# Substitutions in a nanobody against a Cro/CI family regulator

The target was a Cro/Cl family transcriptional regulator from Variovorax.

Target sequence: MKKSRALELLGGSVGAAAKSIGRISSAAISQWPEDLPPRIEDRVLAALARKYLPPEMLGDGVGAPGAGARDGSGAHA

Starting nanobody, numbered sequentially rather than by an antibody scheme: QVQLQESGGGLVQAGGSLRLSCAASGSFRSTLSQGWYRQAPGKQRELVAAILYNGSKWYANSVKGRFTISRDNAANTVYLQMNSLKPEDTAVYYCNVIAIDDDGEVTEYWGQGTQVTVSS

Predicted structure:
Amino acid sequence: MKKSRALELLGGSVGAAAKSIGRISSAAISQWPEDLPPRIEDRVLAALARKYLPPEMLGDGVGAPGAGARDGSGAHA
Amino acid sequence: QVQLQESGGGLVQAGGSLRLSCAASGSFRSTLSQGWYRQAPGKQRELVAAILYNGSKWYANSVKGRFTISRDNAANTVYLQMNSLKPEDTAVYYCNVIAIDDDGEVTEYWGQGTQVTVSS
Repeated sequence: MKKSRALELLGGSVGAAAKSIGRISSAAISQWPEDLPPRIEDRVLAALARKYLPPEMLGDGVGAPGAGARDGSGAHA
Repeated sequence: QVQLQESGGGLVQAGGSLRLSCAASGSFRSTLSQGWYRQAPGKQRELVAAILYNGSKWYANSVKGRFTISRDNAANTVYLQMNSLKPEDTAVYYCNVIAIDDDGEVTEYWGQGTQVTVSS
């Protein structure tokens, strides 16, 4: 997935994307490569799932921002 | 353009089994969910089962323990194994995919539906 397309789908800015993904700074997102590596893509897909999927599919753990991350650092980039 | 084609529906006696298949005619960039809905006459369409982007599976309470969703990524096919069928499972079953398409947009795809009829 391209970074530019992920940002468009997540609200059109690094700030909006940071809110949607959770537990990541807009500064960390600004430093992402244009071709997203699998670990970063998984976090983007989790945020897109929360935005676009019916709520009943998401269950307890997928429905919350930052569900795949425990700290607020860039360790989960 | 991607199309979804369901198969495997039919008439079965209560307690019987059916396996539904949903084949995609093209590829998706990234799949957020693949699943099955059903709609009985005069009722609202309901989500039955789904596989999410991370491989997590979800089932409606009415089908847990009886239905199993699976997928074959090499064949672009999603399956619904339906065991211990009840007359209440009688419905049209629709394949559903939510994915990022080749234009990079999130798009929802539907099959045409396949009839499942469970006689008592």

All structures and binding outcomes here were computed, and none was checked by experiment.

## Trial 1

After A50Y/V106I, the binder was predicted to bind far more loosely than its parent, the best design so far. Its Ala50 in CDR2 had rested against target Met57, and its Val106 in CDR3 against target Leu9 and Tyr52. Both substitutions added bulk where contact already existed, so crowding was plausible, but the variant could not be placed reliably on the target. The starting design remained the parent.

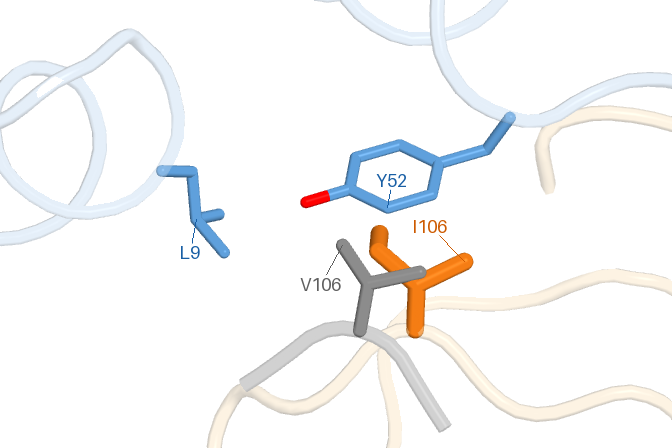
V106I beside target Leu9 and Tyr52, with the old side chain gray, the new one orange and target residues blue. Throughout, dashed lines are the polar contacts of just the one model drawn; the description keeps to bonds found in a majority of the models.

## Trial 2

Y53Q/I100H in the binder was expected to lower affinity sharply. Binder Tyr53 in CDR2 had covered Leu45, Ala46 and Ala49 on a target helix, while Ile100 in CDR3 had grazed target Met1, Leu9, Leu45 and Leu48. More polar side chains probably suited these greasy surfaces poorly, although no dependable binding geometry emerged to show it. Neither substitution was kept.

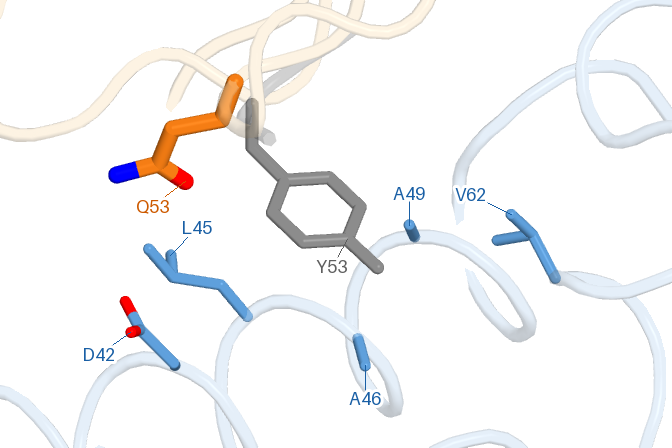
Y53Q, laid onto the parent's pose, near target Leu45, Ala46 and Ala49.

## Trial 3

With Y53L/E105Y, the binder was modelled to bind much less avidly, and its position on the target was again uncertain. Leucine kept position 53 hydrophobic but lacked tyrosine's flat ring and reach. Binder Glu105 in CDR3 had only brushed target Arg5, making the lost ring the likelier cause. The parent was unchanged.

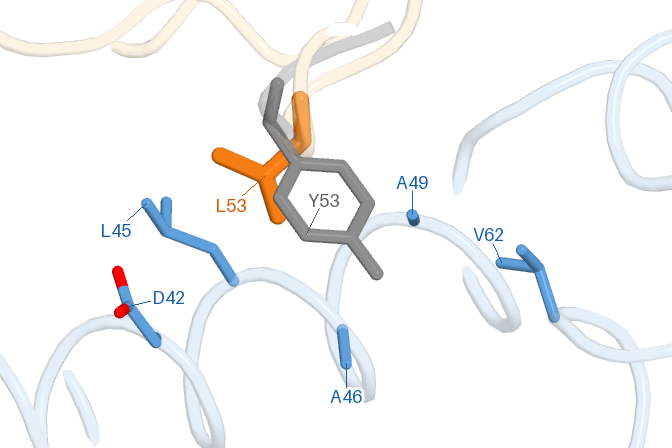
Y53L, superimposed on the parent's pose, near target Leu45, Ala46 and Ala49.

## Trial 4

For predicted binding, S30K/E105R was beneficial. Binder Ser30 in CDR1 had hardly reached target Glu41 and Leu45. Lysine formed a salt bridge with Glu41 and laid its hydrocarbon stem against Leu45, which binder Leu32 no longer covered. Binder Arg105 merely skimmed target Leu9, so the lysine seemed the main contributor, though it was not tested alone. Both substitutions entered the new parent.

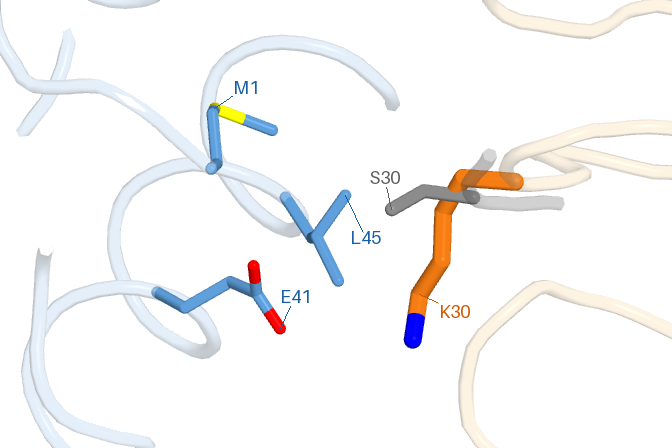
S30K with target Glu41 and Leu45.

## Trial 5

Under D103N/G104E, the computed affinity hardly moved. In CDR3, the binder's Asp103 had made a backbone hydrogen bond to target Arg5, which Asn103 gave up. Glu104 leaned on Arg5 more fully than glycine had, but formed no salt bridge, and binder Val106 lost target Leu9. Gains and losses may have cancelled, and the parent was retained.

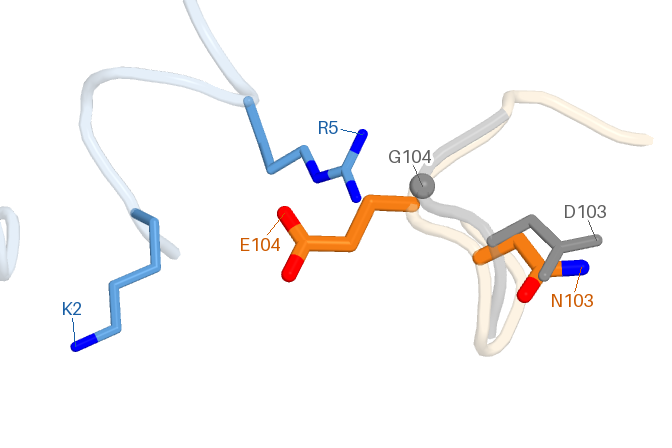
D103N/G104E near target Lys2 and Arg5.

## Trial 6

For the W58T/D103S variant, predicted affinity rose. Binder Trp58 in CDR2 had lain against target Glu56 and Met57, hydrogen bonding to the Glu56 backbone. The smaller threonine bonded to the Met57 backbone instead and stayed in contact with that residue. Ser103 gave up the backbone bond to target Arg5.

Elsewhere, the binder's Tyr53 and Asn54 gained hydrogen bonds to the target backbone at Ala46 and Gly61, respectively. Its framework Tyr37 met target Met57 as its Leu52 drew away. This suggested that CDR2 had settled into a better fit, and the variant became the parent.

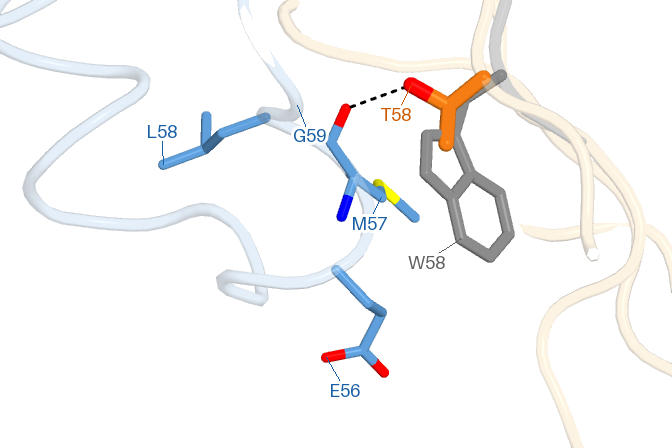
W58T alongside target Glu56 and Met57.

## Trial 7

After L52G/N54F, the binder was predicted to bind much more weakly, with no trustworthy placement. Binder Leu52 had lightly touched target Leu53, Met57, Leu58 and Val62, and binder Asn54 had bonded to the target's Gly61 backbone. Glycine may have loosened CDR2, while phenylalanine offered no polar side chain for hydrogen bonding. Both were discarded.

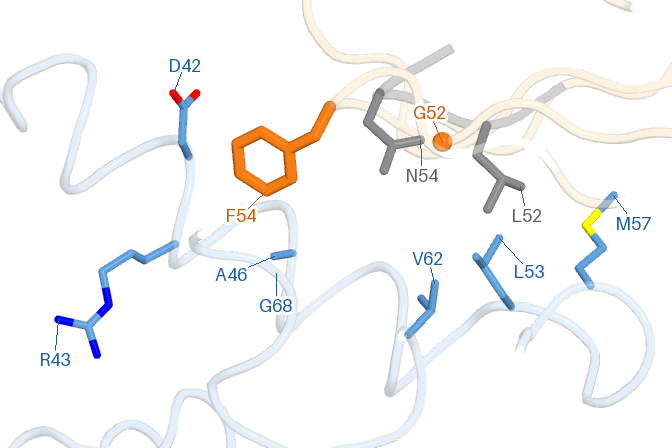
L52G/N54F near target Ala46, Leu53, Met57 and Val62.

## Trial 8

L52A/I98M in the binder was expected to reduce affinity. Ala52 contacted target Val62, and Met98 in CDR3 met target Leu53 as isoleucine had. However, the binder lost its hydrogen bonds to target Ala46 and Gly61 and the contact between its Tyr37 and target Met57. A bond from binder Tyr53 to the target's Gly63 backbone and a contact from binder Leu32 to target Tyr52 apparently did not compensate. Binder Leu52 may have helped position CDR2, and the parent stood.

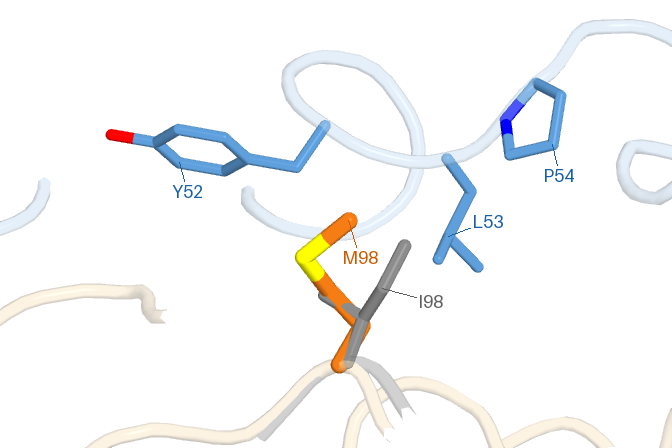
I98M beside target Tyr52, Leu53 and Pro54.

## Trial 9

With R29Y/G104S, the binder was modelled to bind more avidly. Its Arg29 in CDR1 had made no lasting contact, whereas tyrosine lay against target Met1 and Arg5. Binder Ser104 hydrogen bonded to target Arg5 and fitted against Glu8 and Leu9, where glycine had made only glancing contact. Removing a positive charge near the target's basic N-terminus may also have helped. Either substitution could have driven the gain, and both were carried forward.

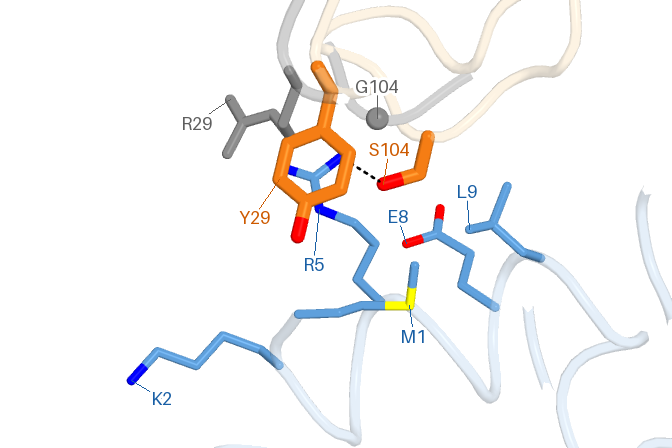
R29Y/G104S with target Met1, Arg5, Glu8 and Leu9.

## Trial 10

For computed binding, L32F/D102N was harmful. Binder Leu32 in CDR1 had sat against target Leu48, and phenylalanine spread onto Leu45, Ala49 and Leu53 as well. Yet binder Ser33 lost target Met57, and binder Asn54 lost its bond to target Gly61. Position 102 stayed at the fringe of target Arg5. The ring may have gained local contact by displacing its neighbors, and the pair was dropped.

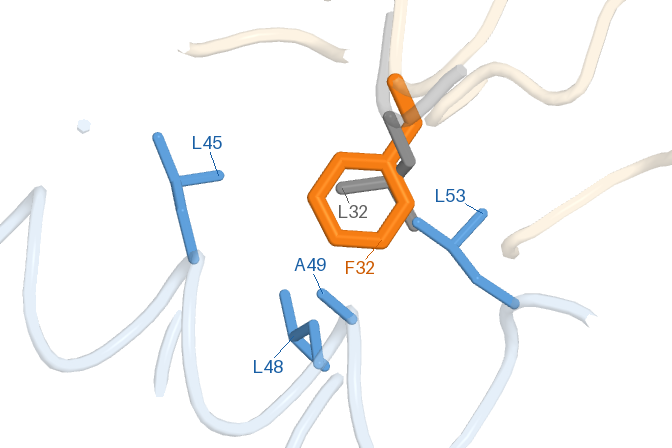
L32F among target Leu45, Leu48, Ala49 and Leu53.

## Trial 11

Under I98T/A99L, predicted affinity stayed about level. Binder Thr98, branched like isoleucine, still met target Leu53, and position 99 had no persistent contact before or after. Binder Leu32 gained target Ala49 and Leu53, while the binder's Ser33 and Thr58 lost target Met57 and its Leu52 lost target Leu53. This looked like an even exchange, and the parent was kept.

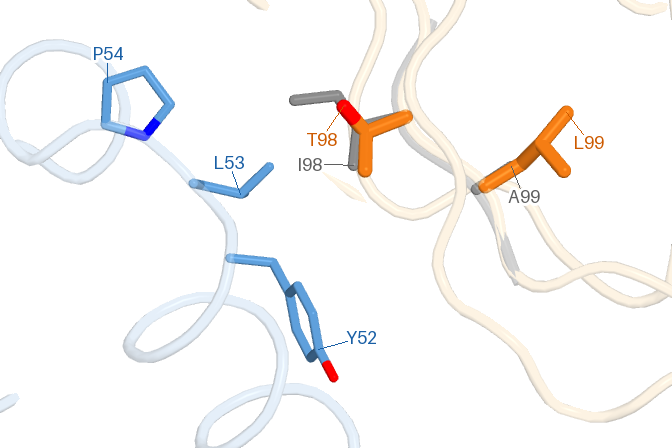
I98T/A99L near target Tyr52, Leu53 and Pro54.

## Trial 12

For the S33A/D101T variant, modelled affinity was essentially unchanged. Binder Ala33 in CDR1 kept serine's contact with target Leu53 but not Met57, and Thr101 in CDR3 gained a backbone hydrogen bond to target Arg5. Binder Ile98 reached target Met57, while binder Leu52 and Thr58 each lost packing. The Ser33 hydroxyl thus seemed dispensable, but neither substitution was adopted.

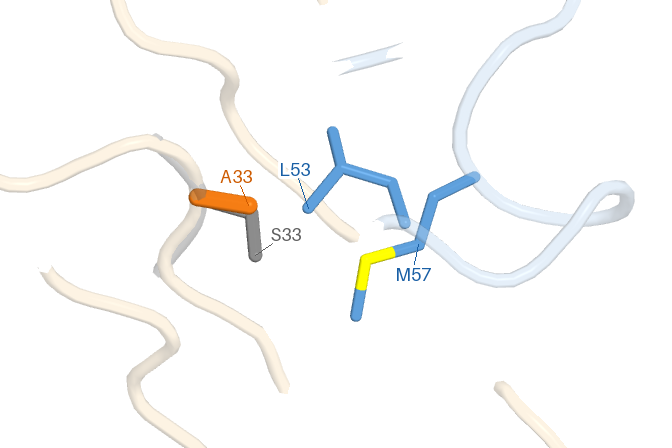
S33A next to target Leu53 and Met57.

## Trial 13

After K30R/N96D, the binder was predicted to bind about as before. Its Arg30 reproduced lysine's salt bridge with target Glu41 and contact with Leu45, suggesting that either long, positive side chain would serve. Position 96 in CDR3 remained only marginally in touch with target Met57, and binder Ser33 lost that residue. The parent stayed in place.

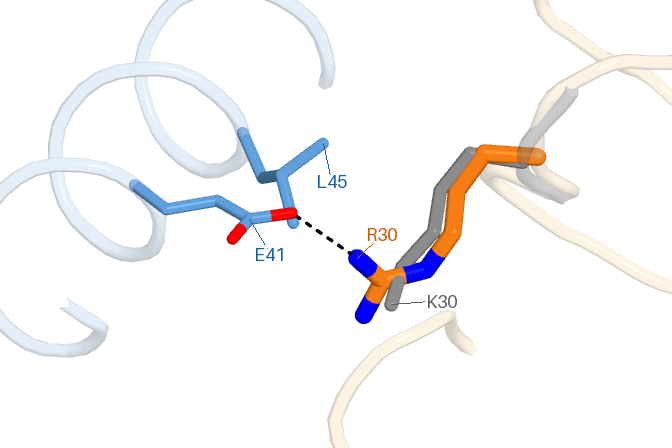
K30R with target Glu41 and Leu45.

## Trial 14

Y29E/Y53M in the binder was expected to cut affinity severely. Glu29 abandoned the tyrosine's contacts with target Met1 and Arg5. Met53 kept target Leu45 but lost Ala46 and Ala49, including the backbone hydrogen bond, which methionine had no hydroxyl to make. The binder's bond to target Gly61 and its Ser104 contact with target Leu9 also went. Losing either ring could have been costly, and the variant was rejected.

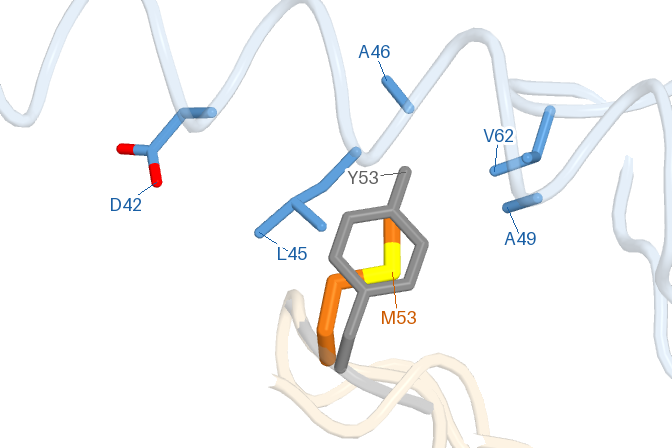
Y53M near target Leu45, Ala46 and Ala49.

## Trial 15

With Y53D/S104G, the binder was computed to bind less avidly. Its short, charged Asp53 scarcely reached target Leu45, and Gly104 surrendered serine's hydrogen bond to target Arg5 and close fit against Glu8 and Leu9. New bonds from binder Tyr29 to the target's Lys2 backbone and from binder Tyr37 to target Glu56 may have softened the loss. Neither substitution was retained.

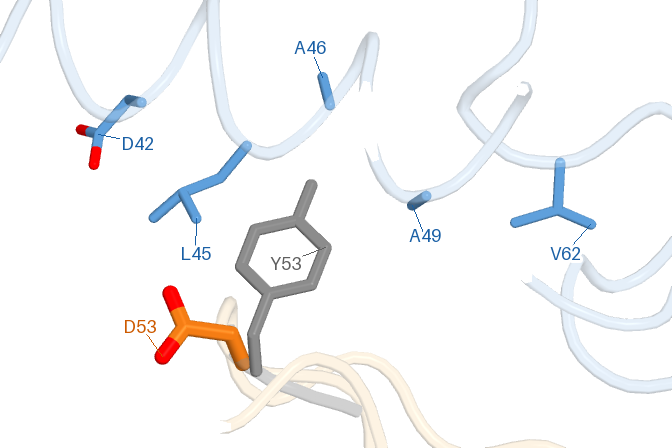
Y53D near target Asp42, Leu45, Ala46 and Ala49.

## Trial 16

For predicted binding, L32Y/T58W was very harmful. Binder Tyr32 contacted target Leu45, Leu48 and Ala49 and bonded to the Leu45 backbone. Binder Trp58 shifted the contact and backbone bond from target Met57 to Glu56. Despite other new bonds, the binder's Ser33, Tyr37 and Ser104 lost target Leu53, Met57 and Leu9, respectively. As in trial 10, a ring at position 32 may have disturbed the fit, though the tryptophan could have shared the blame. The parent was unchanged.

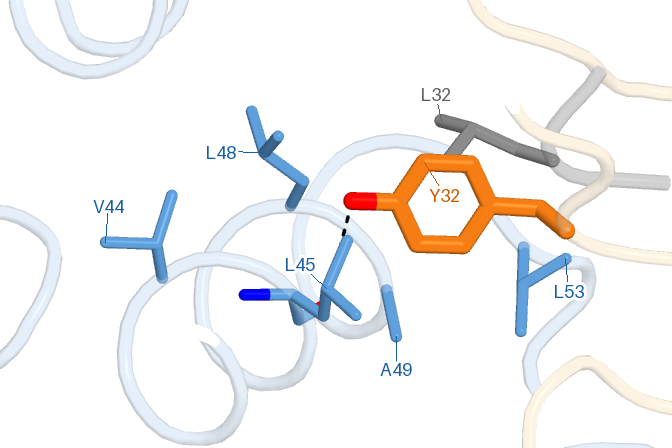
L32Y among target Leu45, Leu48 and Ala49.

## Trial 17

Under Y29I/Y53S, modelled affinity fell steeply. Binder Ile29 held neither target Met1 nor Arg5, so hydrophobicity alone did not seem to replace the ring. Binder Ser53 had a hydroxyl but little reach, grazing target Leu45 and losing Ala46 and Ala49. A new contact between binder Leu32 and target Leu53 apparently offered little in return, and both tyrosines were kept.

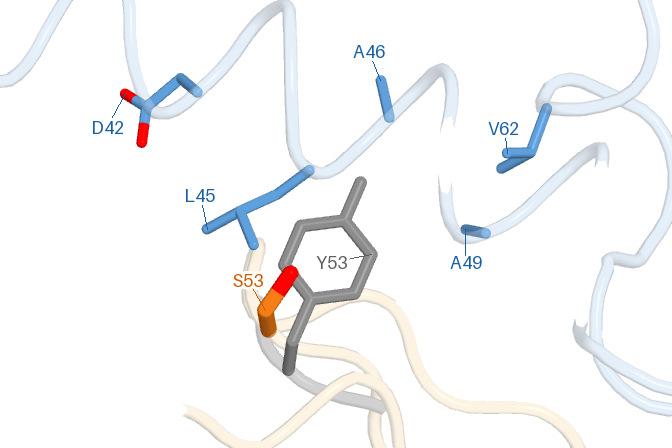
Y53S near target Leu45, Ala46 and Ala49.

## Trial 18

For the T58Y/S103N variant, predicted affinity stayed roughly level. Binder Tyr58 traded threonine's backbone bond to target Met57 for packing across Glu56 and Met57, while position 103 still only brushed target Glu8. The contacts did not explain why losing the binder's bond to target Gly61 and its Tyr37 contact with Met57 cost so little. Position 58 evidently could accept a ring, but the parent remained.

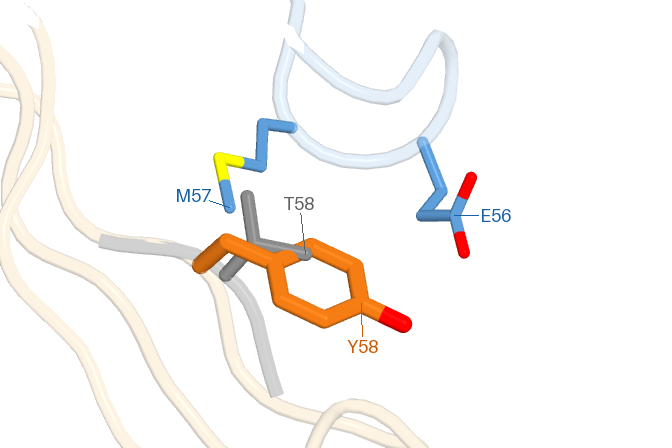
T58Y alongside target Glu56 and Met57.

## Trial 19

After N96M/S104K, the binder was predicted to bind more loosely. Its Met96 pressed against target Met57, but its Ser33 and Thr58 lost their packing there. Binder Lys104 lay along target Arg5 and formed a salt bridge with Glu8, while losing serine's bond to Arg5 and contact with Leu9. Repulsion from Arg5 or competition around Met57 may have outweighed the salt bridge. Neither substitution was kept.

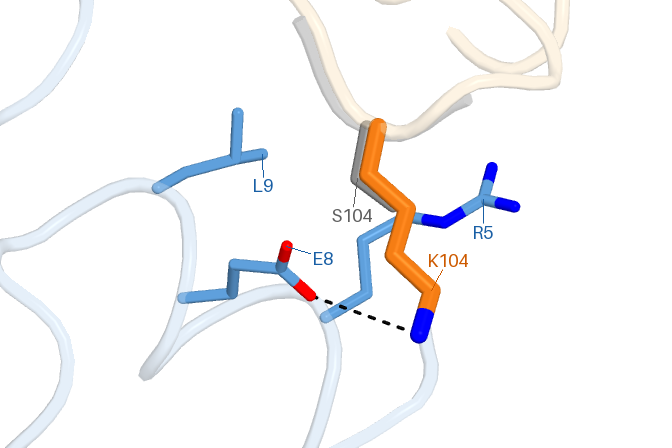
S104K with target Arg5, Glu8 and Leu9.

## The best design and what the target wanted

The best design came from trial 9 and carried R29Y/S30K/W58T/D103S/G104S/E105R. It had a confidently modelled interface and was predicted to bind far better than the starting nanobody.

Final sequence: QVQLQESGGGLVQAGGSLRLSCAASGSFYKTLSQGWYRQAPGKQRELVAAILYNGSKTYANSVKGRFTISRDNAANTVYLQMNSLKPEDTAVYYCNVIAIDDSSRVTEYWGQGTQVTVSS

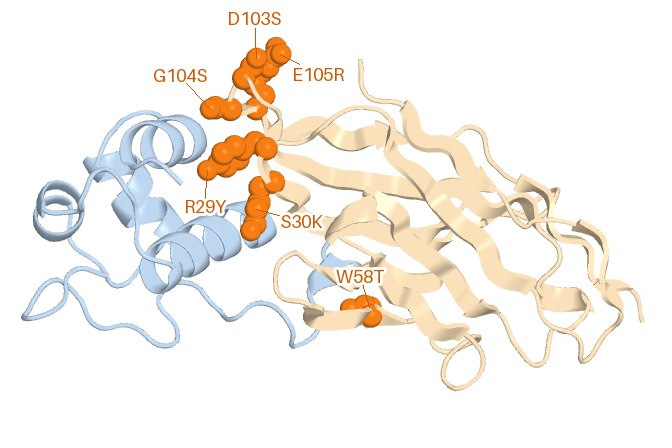
The whole final complex, with the target pale blue, the binder pale orange and side chains that differ from the start as orange spheres.

The predictions favored hydrophobic cover of the target's Leu45, Ala46, Leu48 and Ala49. Binder Tyr53 supplied both a broad ring and a hydrogen bond there, and every variant replacing it fared worse, although each carried a second substitution. Leucine at binder position 32 was preferred to aromatic rings, and Ile100 bridged target Leu9 and Leu48.

Around target Leu53 and Met57, the models favored a snug cluster of the binder's Ser33, Tyr37, Leu47, Ala50, Leu52, Thr58 and Ile98, with Asn54 bonding to the nearby target backbone. Binder positions 33 and 98 tolerated modest changes, and tyrosine could stand in at 58.

Toward the edges, the predictions favored lysine or arginine at binder position 30 for target Glu41, tyrosine at 29 for target Met1 and Arg5, and a small hydrogen-bonding serine at 104 for target Arg5, Glu8 and Leu9. Binder Val106 covered target Tyr52.

The predictions argued against removing either Tyr29 or Tyr53 from the binder, shrinking its Leu52, or adding bulk at positions 32 and 50. Because substitutions came in pairs, these remained inferences, but a new contact repeatedly failed to help when established ones were lost around it.